# Side-chain swaps in a minibinder against a DNA polymerase V subunit

The target is the autoproteolytic subunit of translesion error-prone DNA polymerase V from Nitrosomonadales.

Target sequence: MSPYGEKTSVIRVPASLKSDVLVYLEPFRKASSQDNNSTDAEFPQAISNPRPLPRPIYSGKILAGQSRFPSPAQDYEQKTLDLNDRFIANPPATFFFTVKGDSMIGAGIFDGATLIVDRSLRPKSSNIVIADVDGEWMVKRLYKRSGVIKLLSENPLNEPIVLKEGQELVIFGVVTYVINEAK

Starting binder: MSEIFVKLLAKDYVEVIRKIARKIKNGEEVTEDDLKDFKDLTDLVIEYIKENAEKGGLEYFLKLMAEN

Modelled complex:
């Protein structure tokens, strides 16, 4: 049985293009369907080698304040943006979470947002993190000081969570980007 | 850094400064833990000021300290 589950044929390609052809064929391989994220976490993980999807990006800035209409100036720098390349620095360590609730609205994280979380980053004070406290998973701002850890909500109606003796804290990863649905 | 975070940082920074100043005045030992606490908070304060240098971050942080 071929790695594609069907009959194959031989072609000759220039040596300089061989790797490009193999990249093109990778999504069609059956062997690549084996789940290699079955170890410790069952959270959605970034695909290690996603199909490129570059799209044009306007090189100018669009004013968010009160201003006249933006100029329809021609964009002479023909730049592209691929969301996976832009927002996923380390795909094997990158995971996605959907937010429920309003405890982080002061940080611009709204109910239903998608969080991009990077486990390869070392958490430091002021980061927004995904944390597990005694089995309860949450998104909070980390306040870390000698001997004291607090998990802050970004909502003034919420009190910080101060880690007490005997509580288990596991920081899953650092939130790097927030995707809110525009309304 | 958020508004909630920086307000907490300013409060704790004033507290550690006052703690160390009181120890010096009273002839008490300023421990290595005290100095590490002060250094860790100072590093966060510097980070805040750098992130907000063009938005008056220093002036705002000094205002927060004065309120504590």
């Amino acid at each position: 049985m071929s790695p594609y589950g069907e009959k194959t044929s031989v072609i000759r390609v220039p040596a300089s293009l061989k790797s490009d052809v193999l990249v093109y064929l990778e999504p069609f391989r059956k062997a690549s369907s084996q789940d290699n994220n079955s170890t410790d976490a069952e959270f959605p993980q970034a695909i290690s080698n996603p199909r490129p999807l570059p799209r044009p990006i306007y090189s100018g800035k669009i004013l968010a304040g009160q201003s006249r209409f933006p100029s329809p100036a021609q964009d002479y720098e023909q730049k592209t943006l691929d969301l996976n390349d832009r927002f996923i620095a380390n795909p094997p360590a990158t995971f996605f979470f959907t937010v429920k609730g309003d405890s982080m609205i002061g940080a611009g994280i709204f109910d239903g947002a998608t969080l991009i979380v990077d486990r390869s980053l070392r958490p430091k004070s002021s980061n927004i993190v995904i944390a597990d406290v005694d089995g309860e998973w949450m998104v909070k701002r980390l306040y870390k000081r000698s001997g004291v850890i607090k998990l802050l909500s970004e909502n003034p109606l919420n009190e910080p969570i101060v880690l007490k003796e005997g509580q288990e804290l596991v920081i899953f990863g650092v939130v790097t980007y927030v995707i809110n649905e525009a309304k | 850094m958020s508004e909630i975070f920086v307000k907490l940082l300013a409060k704790d920074y004033v507290e550690v400064i006052r703690k160390i100043a009181r120890k010096i005045k009273n002839g008490e030992e300023v421990t290595e833990d005290d100095l590490k606490d002060f250094k860790d908070l100072t590093d966060l304060v510097i980070e805040y000021i750098k992130e907000n240098a063009e938005k008056g971050g220093l002036e705002y942080f000094l205002k927060l300290m004065a309120e504590n």

All structures and binding changes described here were computed by a model that scores predicted interfaces, and none was measured.

## 1. E29K+D33E+D37N

The binder's Asp37, in helix 2, formed a salt bridge with target Arg145, while its Glu29 and Asp33 had no lasting target contact. The variant scored about level with the starting design and was not kept.

Asn37 hydrogen-bonded to Arg145, and binder Asp40 gained a hydrogen bond to the backbone of target Ser146. These neutral bonds may have compensated for the lost charge pair.

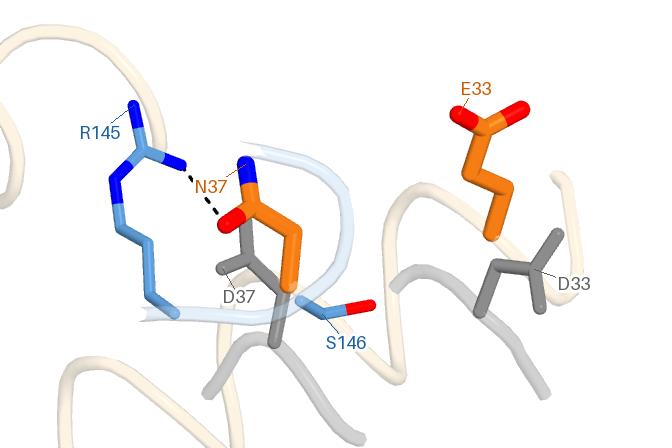
D37N and D33E near target Arg145 and Ser146, with old side chains in gray, new ones in orange and target residues in blue. In every panel, a dashed line is a polar contact in that particular model; the text follows the consensus of the predictions, so the two can differ.

## 2. S2M

Ser2, in the binder's N-terminal loop, hydrogen-bonded to target Glu154. Methionine there was predicted to strengthen binding greatly, and this became the best design so far.

Met2 lay against target Arg141, whose long carbon chain offers a surface for nonpolar groups. Binder Met1 left target Ser126, but backbone hydrogen bonds formed from Met1 to Arg141 and from binder Ile4 to Glu154, and binder Leu9 met target Tyr143. The longer side chain probably seated the whole N-terminus better.

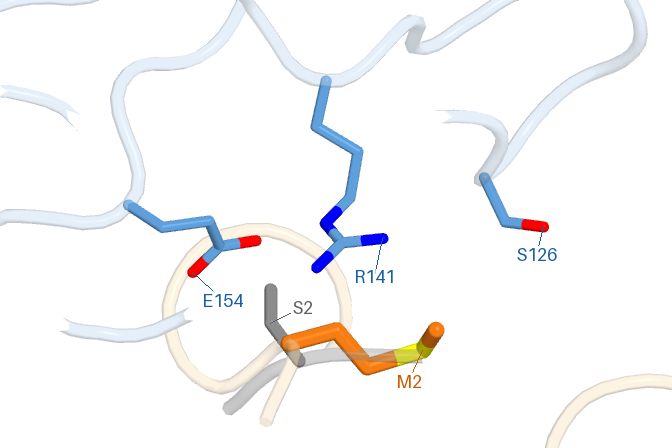
S2M beside target Ser126, Arg141 and Glu154.

## 3. F5Y

The binder's Phe5, in helix 1, nestled among target Ser125, Ser126, Arg141, Tyr143 and Leu152, with a backbone hydrogen bond to Glu154. Tyrosine outperformed it in silico and joined Met2 in the best design so far.

Tyr5 kept those contacts and added a hydrogen bond to Ser125. Its hydroxyl apparently found a polar partner without disturbing the ring's fit.

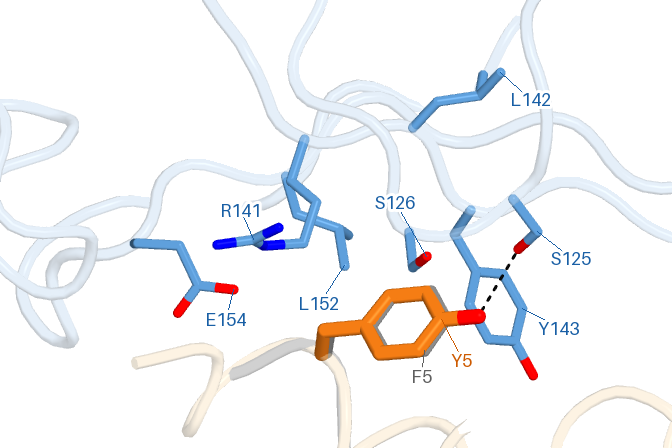
F5Y among target Ser125, Ser126, Arg141, Tyr143 and Leu152.

## 4. M2S+Y5F+L8E

This variant reversed the swaps at Met2, which touched target Arg141, and Tyr5, which bonded to target Ser125. It also replaced binder Leu8, a helix 1 residue resting on target Tyr143 and Leu152. The result was a large predicted loss.

Glu8 and binder Asp12 formed salt bridges with target Lys150, and Ser2 hydrogen-bonded to Arg141 and Glu154. However, the Ser125 bond disappeared, as did several backbone hydrogen bonds near the binder's N-terminus. The new charge pairs evidently could not compensate, though no single swap could be blamed.

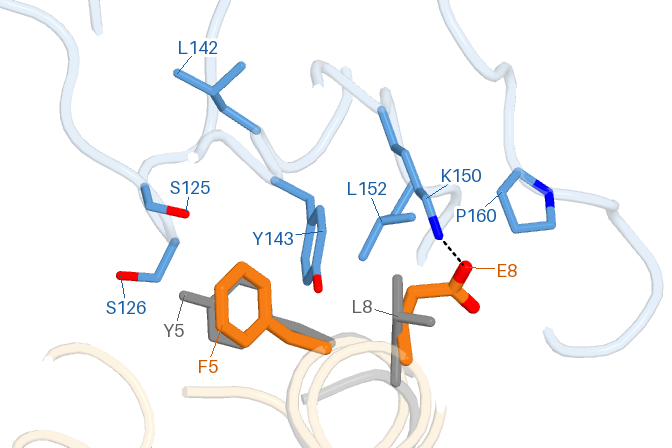
Y5F and L8E near target Ser125, Tyr143, Lys150 and Leu152.

## 5. M2S

Here only binder Met2, lying against target Arg141, reverted. The variant was inferior by the score, so methionine stayed.

Ser2 regained its bond to target Glu154, but the backbones of binder Met1, Glu3 and Ile4 lost their hydrogen bonds to Arg141 or Glu154. This supported the idea that Met2 helped position its neighbors.

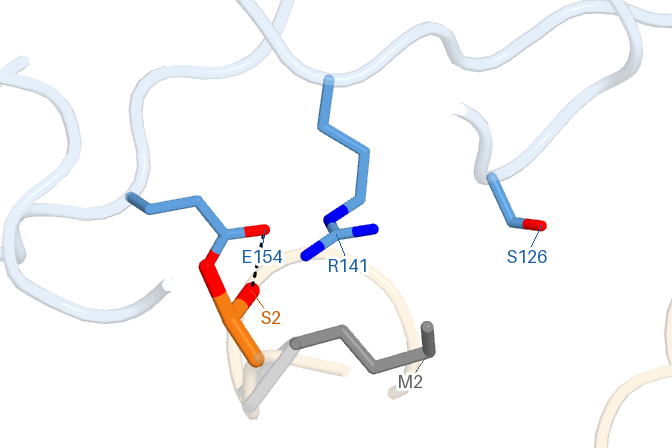
M2S beside target Ser126, Arg141 and Glu154.

## 6. L41V

Leu41, in the binder's helix 2, leaned on target Arg145. Valine left predicted binding essentially unchanged, and leucine was retained.

Val41 still reached Arg145, and binder Asp12 gained packing against the same residue. A smaller nonpolar side chain seemed sufficient.

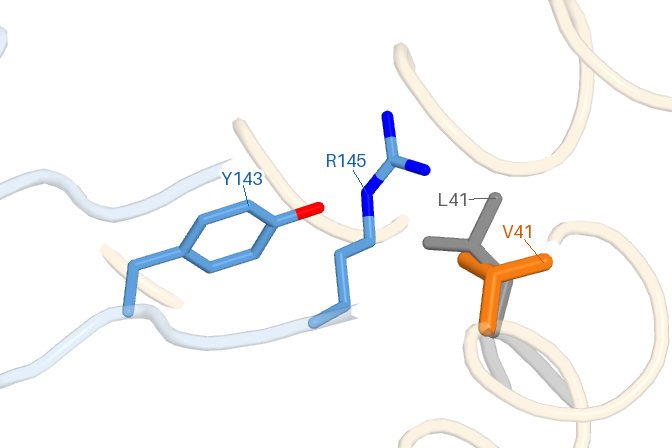
L41V beside target Tyr143 and Arg145.

## 7. L41Q

The same binder leucine against target Arg145 became glutamine. This variant underperformed the best design so far in silico.

Gln41 still touched Arg145 and hydrogen-bonded to both it and target Tyr143. A polar group gives up bonds to water when it enters an interface, and the new bonds may not have repaid that cost.

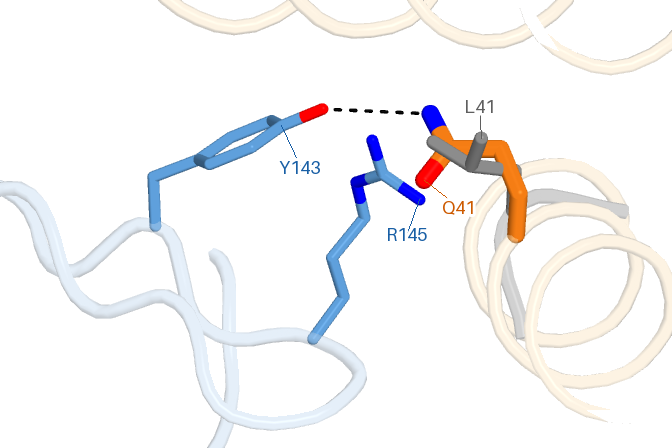
L41Q with target Tyr143 and Arg145.

## 8. D37W

Binder Asp37, the salt-bridge partner of target Arg145, became tryptophan. The swap was predicted to weaken binding severely.

The model could not place the binder reliably, so new contacts were unknown. Since a variant carrying uncharged asparagine had been tolerated, the ring's bulk or nonpolar character was a likelier cause than lost charge alone.

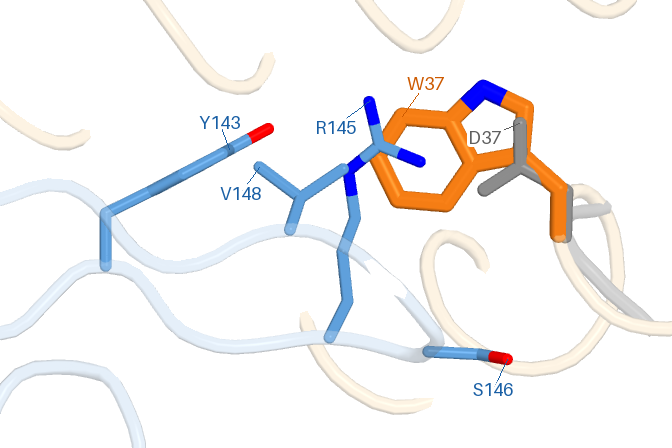
D37W laid onto the earlier design's pose, near target Tyr143, Arg145 and Ser146.

## 9. I4E+L8E+L44E

Three nonpolar binder residues became glutamate. Ile4 had lain along target Glu154, Asn155 and Pro156, Leu8 on target Tyr143 and Leu152, and Leu44, in helix 2, on target Ser125. By the score, the variant was far inferior.

Glu4 stayed on the same loop, Glu8 formed a salt bridge with target Lys150, and Glu44 hydrogen-bonded to Ser125. Partly burying these charges, one beside acidic Glu154, probably cost more than the bonds returned. The individual effects could not be separated.

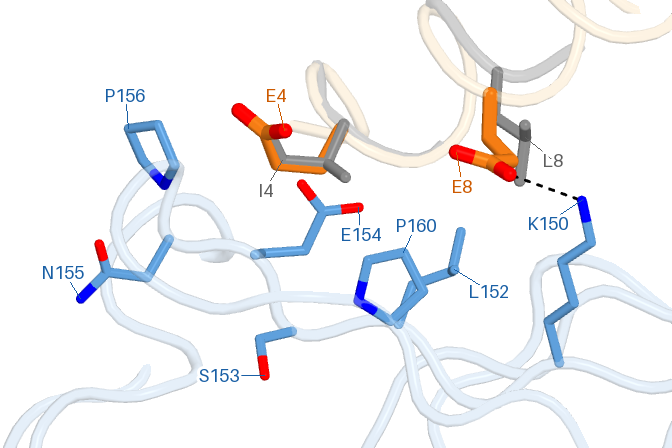
I4E and L8E near target Lys150, Leu152, Glu154 and Pro156.

## 10. L44G

Binder Leu44, which touched target Ser125, was cut back to glycine. A predicted loss followed.

Gly44 made no persistent target contact. The missing packing may explain the result, although glycine also tends to destabilize helices.

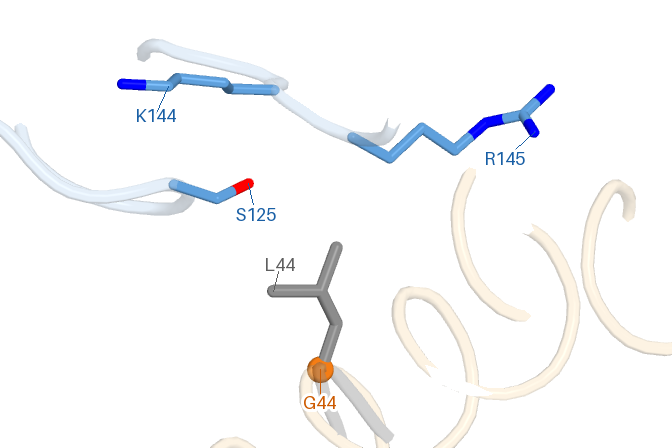
L44G near target Ser125, Lys144 and Arg145.

## 11. L8F

Binder Leu8, resting on target Tyr143 and Leu152, became phenylalanine. The larger residue underperformed leucine in silico.

Phe8 kept Leu152 and reached target Pro160 but lost Tyr143. Shape seemed to matter as well as hydrophobicity, with the flat ring fitting less well than the branched chain.

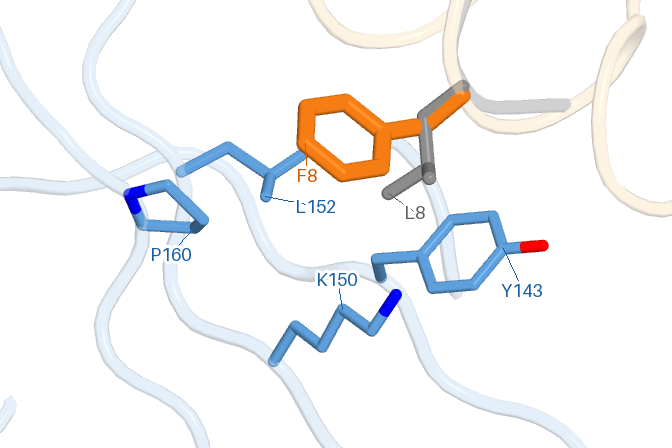
L8F among target Tyr143, Leu152 and Pro160.

## 12. V16A+D37E+D40S

In the binder, Val16 in helix 1 had no regular target contact, Asp37 paired with target Arg145, and Asp40 in helix 2 bonded to the backbone of target Ser146. The variant brought a predicted gain, and all three swaps entered the best design so far.

Glu37 preserved the salt bridge, Ser40 kept the backbone bond while also packing against Ser146, and binder Asp12 gained packing on Arg145. Ala16 stayed clear of the target. A closer fit around Arg145 and Ser146 was plausible, but credit belonged to the group.

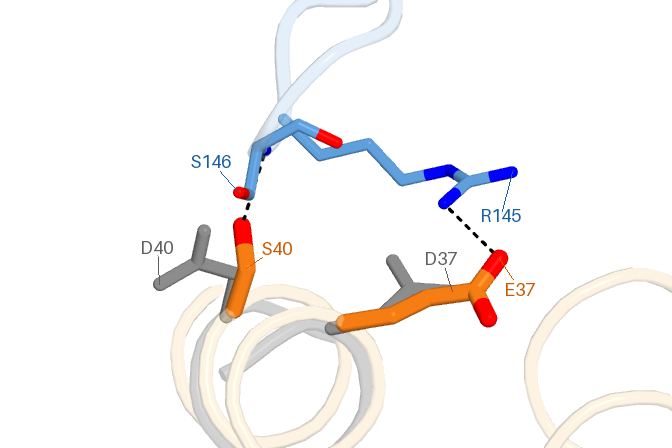
D40S and D37E beside target Arg145 and Ser146.

## 13. Y5K+E37D+S40G

These swaps replaced binder Tyr5, in its site between target Ser125 and Leu152, along with Glu37 and Ser40, which held target Arg145 and Ser146. Together they were predicted to weaken binding drastically.

No dependable pose emerged. Lysine removed the ring and would have put a positive charge near target Arg141, making it a natural suspect, but the other swaps may have contributed.

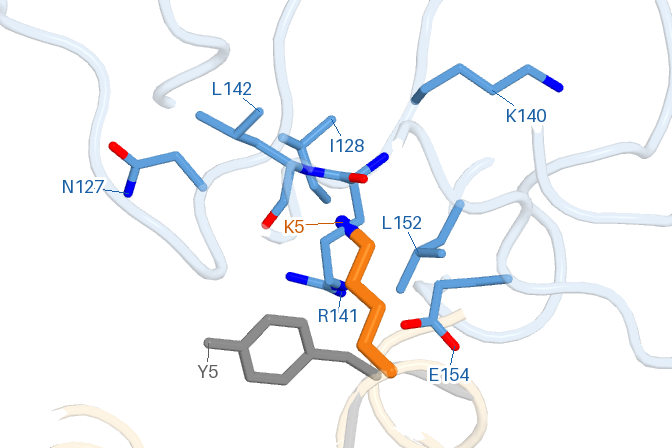
Y5K laid onto the earlier design's pose, near target Arg141, Leu152 and Glu154.

## 14. M2S+Y5F+E37D

Three binder positions reverted: Met2, now touching target Ser126 and Arg141; Tyr5, bonded to target Ser125; and Glu37, paired with target Arg145. The variant underperformed by a wide margin in silico.

Asp37 kept the salt bridge and Ser2 bonded to target Glu154, but the Ser125 bond and the N-terminal backbone hydrogen bonds were lost. That pattern pointed toward positions 2 and 5 without separating them.

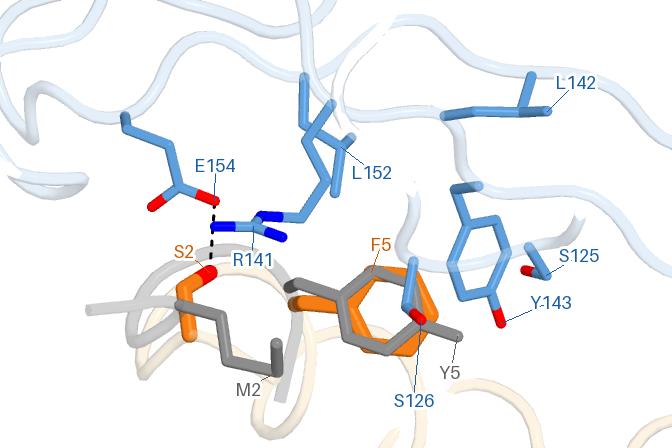
Y5F and M2S near target Ser125, Ser126, Arg141 and Glu154.

## 15. L41E

Binder Leu41, against target Arg145, became glutamate. The predicted loss was large.

The binder's placement became too uncertain to show contacts. Although glutamate can pair with arginine, binder Asp12 and Glu37 already did so, and another acid may have repelled them. Together with the valine and glutamine results, this suggested a preference for nonpolar side chains.

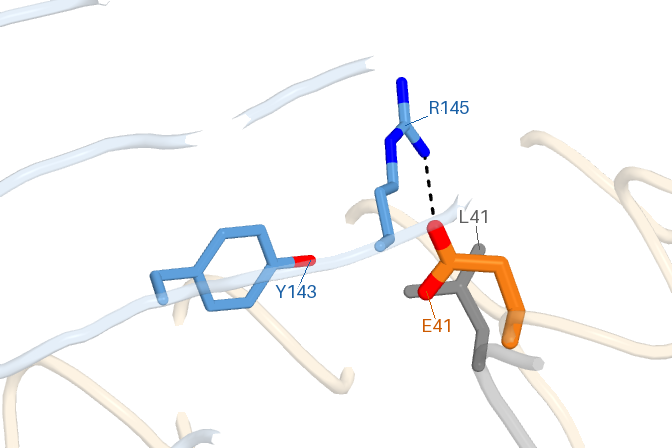
L41E beside target Tyr143 and Arg145.

## 16. Y5F

This swap removed only the hydroxyl of binder Tyr5, whose side chain hydrogen-bonded to target Ser125. The variant was markedly inferior by the score.

Phe5 touched the same residues, but the Ser125 bond vanished, along with backbone bonds from binder positions 3 and 5 to target Glu154. The hydroxyl probably helped hold the start of helix 1 in place.

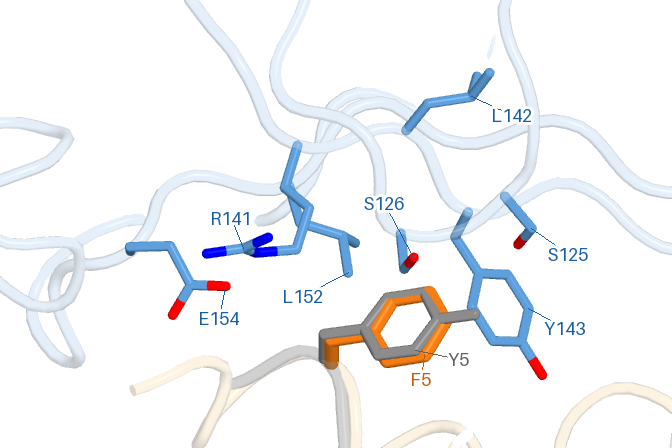
Y5F among target Ser125, Arg141, Tyr143, Leu152 and Glu154.

## What the predictions favor

The best design overall was variant 12, carrying S2M+F5Y+V16A+D37E+D40S. It far outperformed the starting binder in silico, and its interface was predicted with confidence.

Final binder: MMEIYVKLLAKDYVEAIRKIARKIKNGEEVTEDDLKEFKSLTDLVIEYIKENAEKGGLEYFLKLMAEN

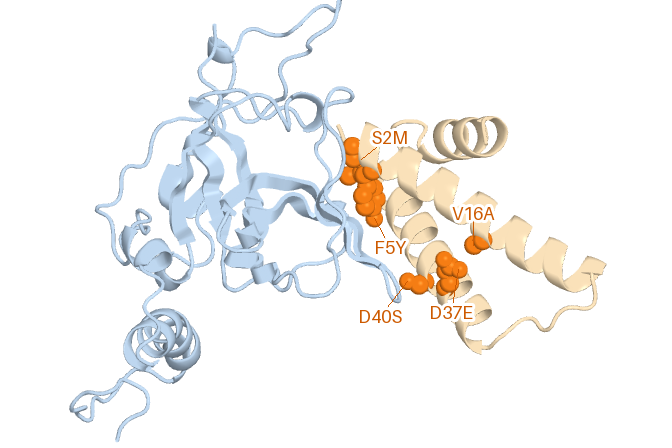
The final complex, with the target in pale blue, the binder in pale orange and side chains that differ from the start as orange spheres.

The clearest predicted preferences are for tyrosine at binder position 5, packed against target Arg141, Tyr143 and Leu152 and bonded to Ser125, and methionine at position 2, against Arg141. Both appear to support backbone hydrogen bonds to target Glu154. The predictions also favor leucine at binder position 8 over Tyr143 and Leu152, leucine at 44 against Ser125, and leucine or valine at 41 against target Arg145. Binder Asp12 and Glu37 supply salt bridges to Arg145 and Ser40 meets target Ser146, though these choices were never tested singly.

The predictions disfavor serine at binder position 2, phenylalanine at 5 or 8, tryptophan at 37, glutamine or glutamate at 41, and glycine at 44. They also caution against trading the binder's nonpolar contacts for charged ones, even where a new salt bridge can form.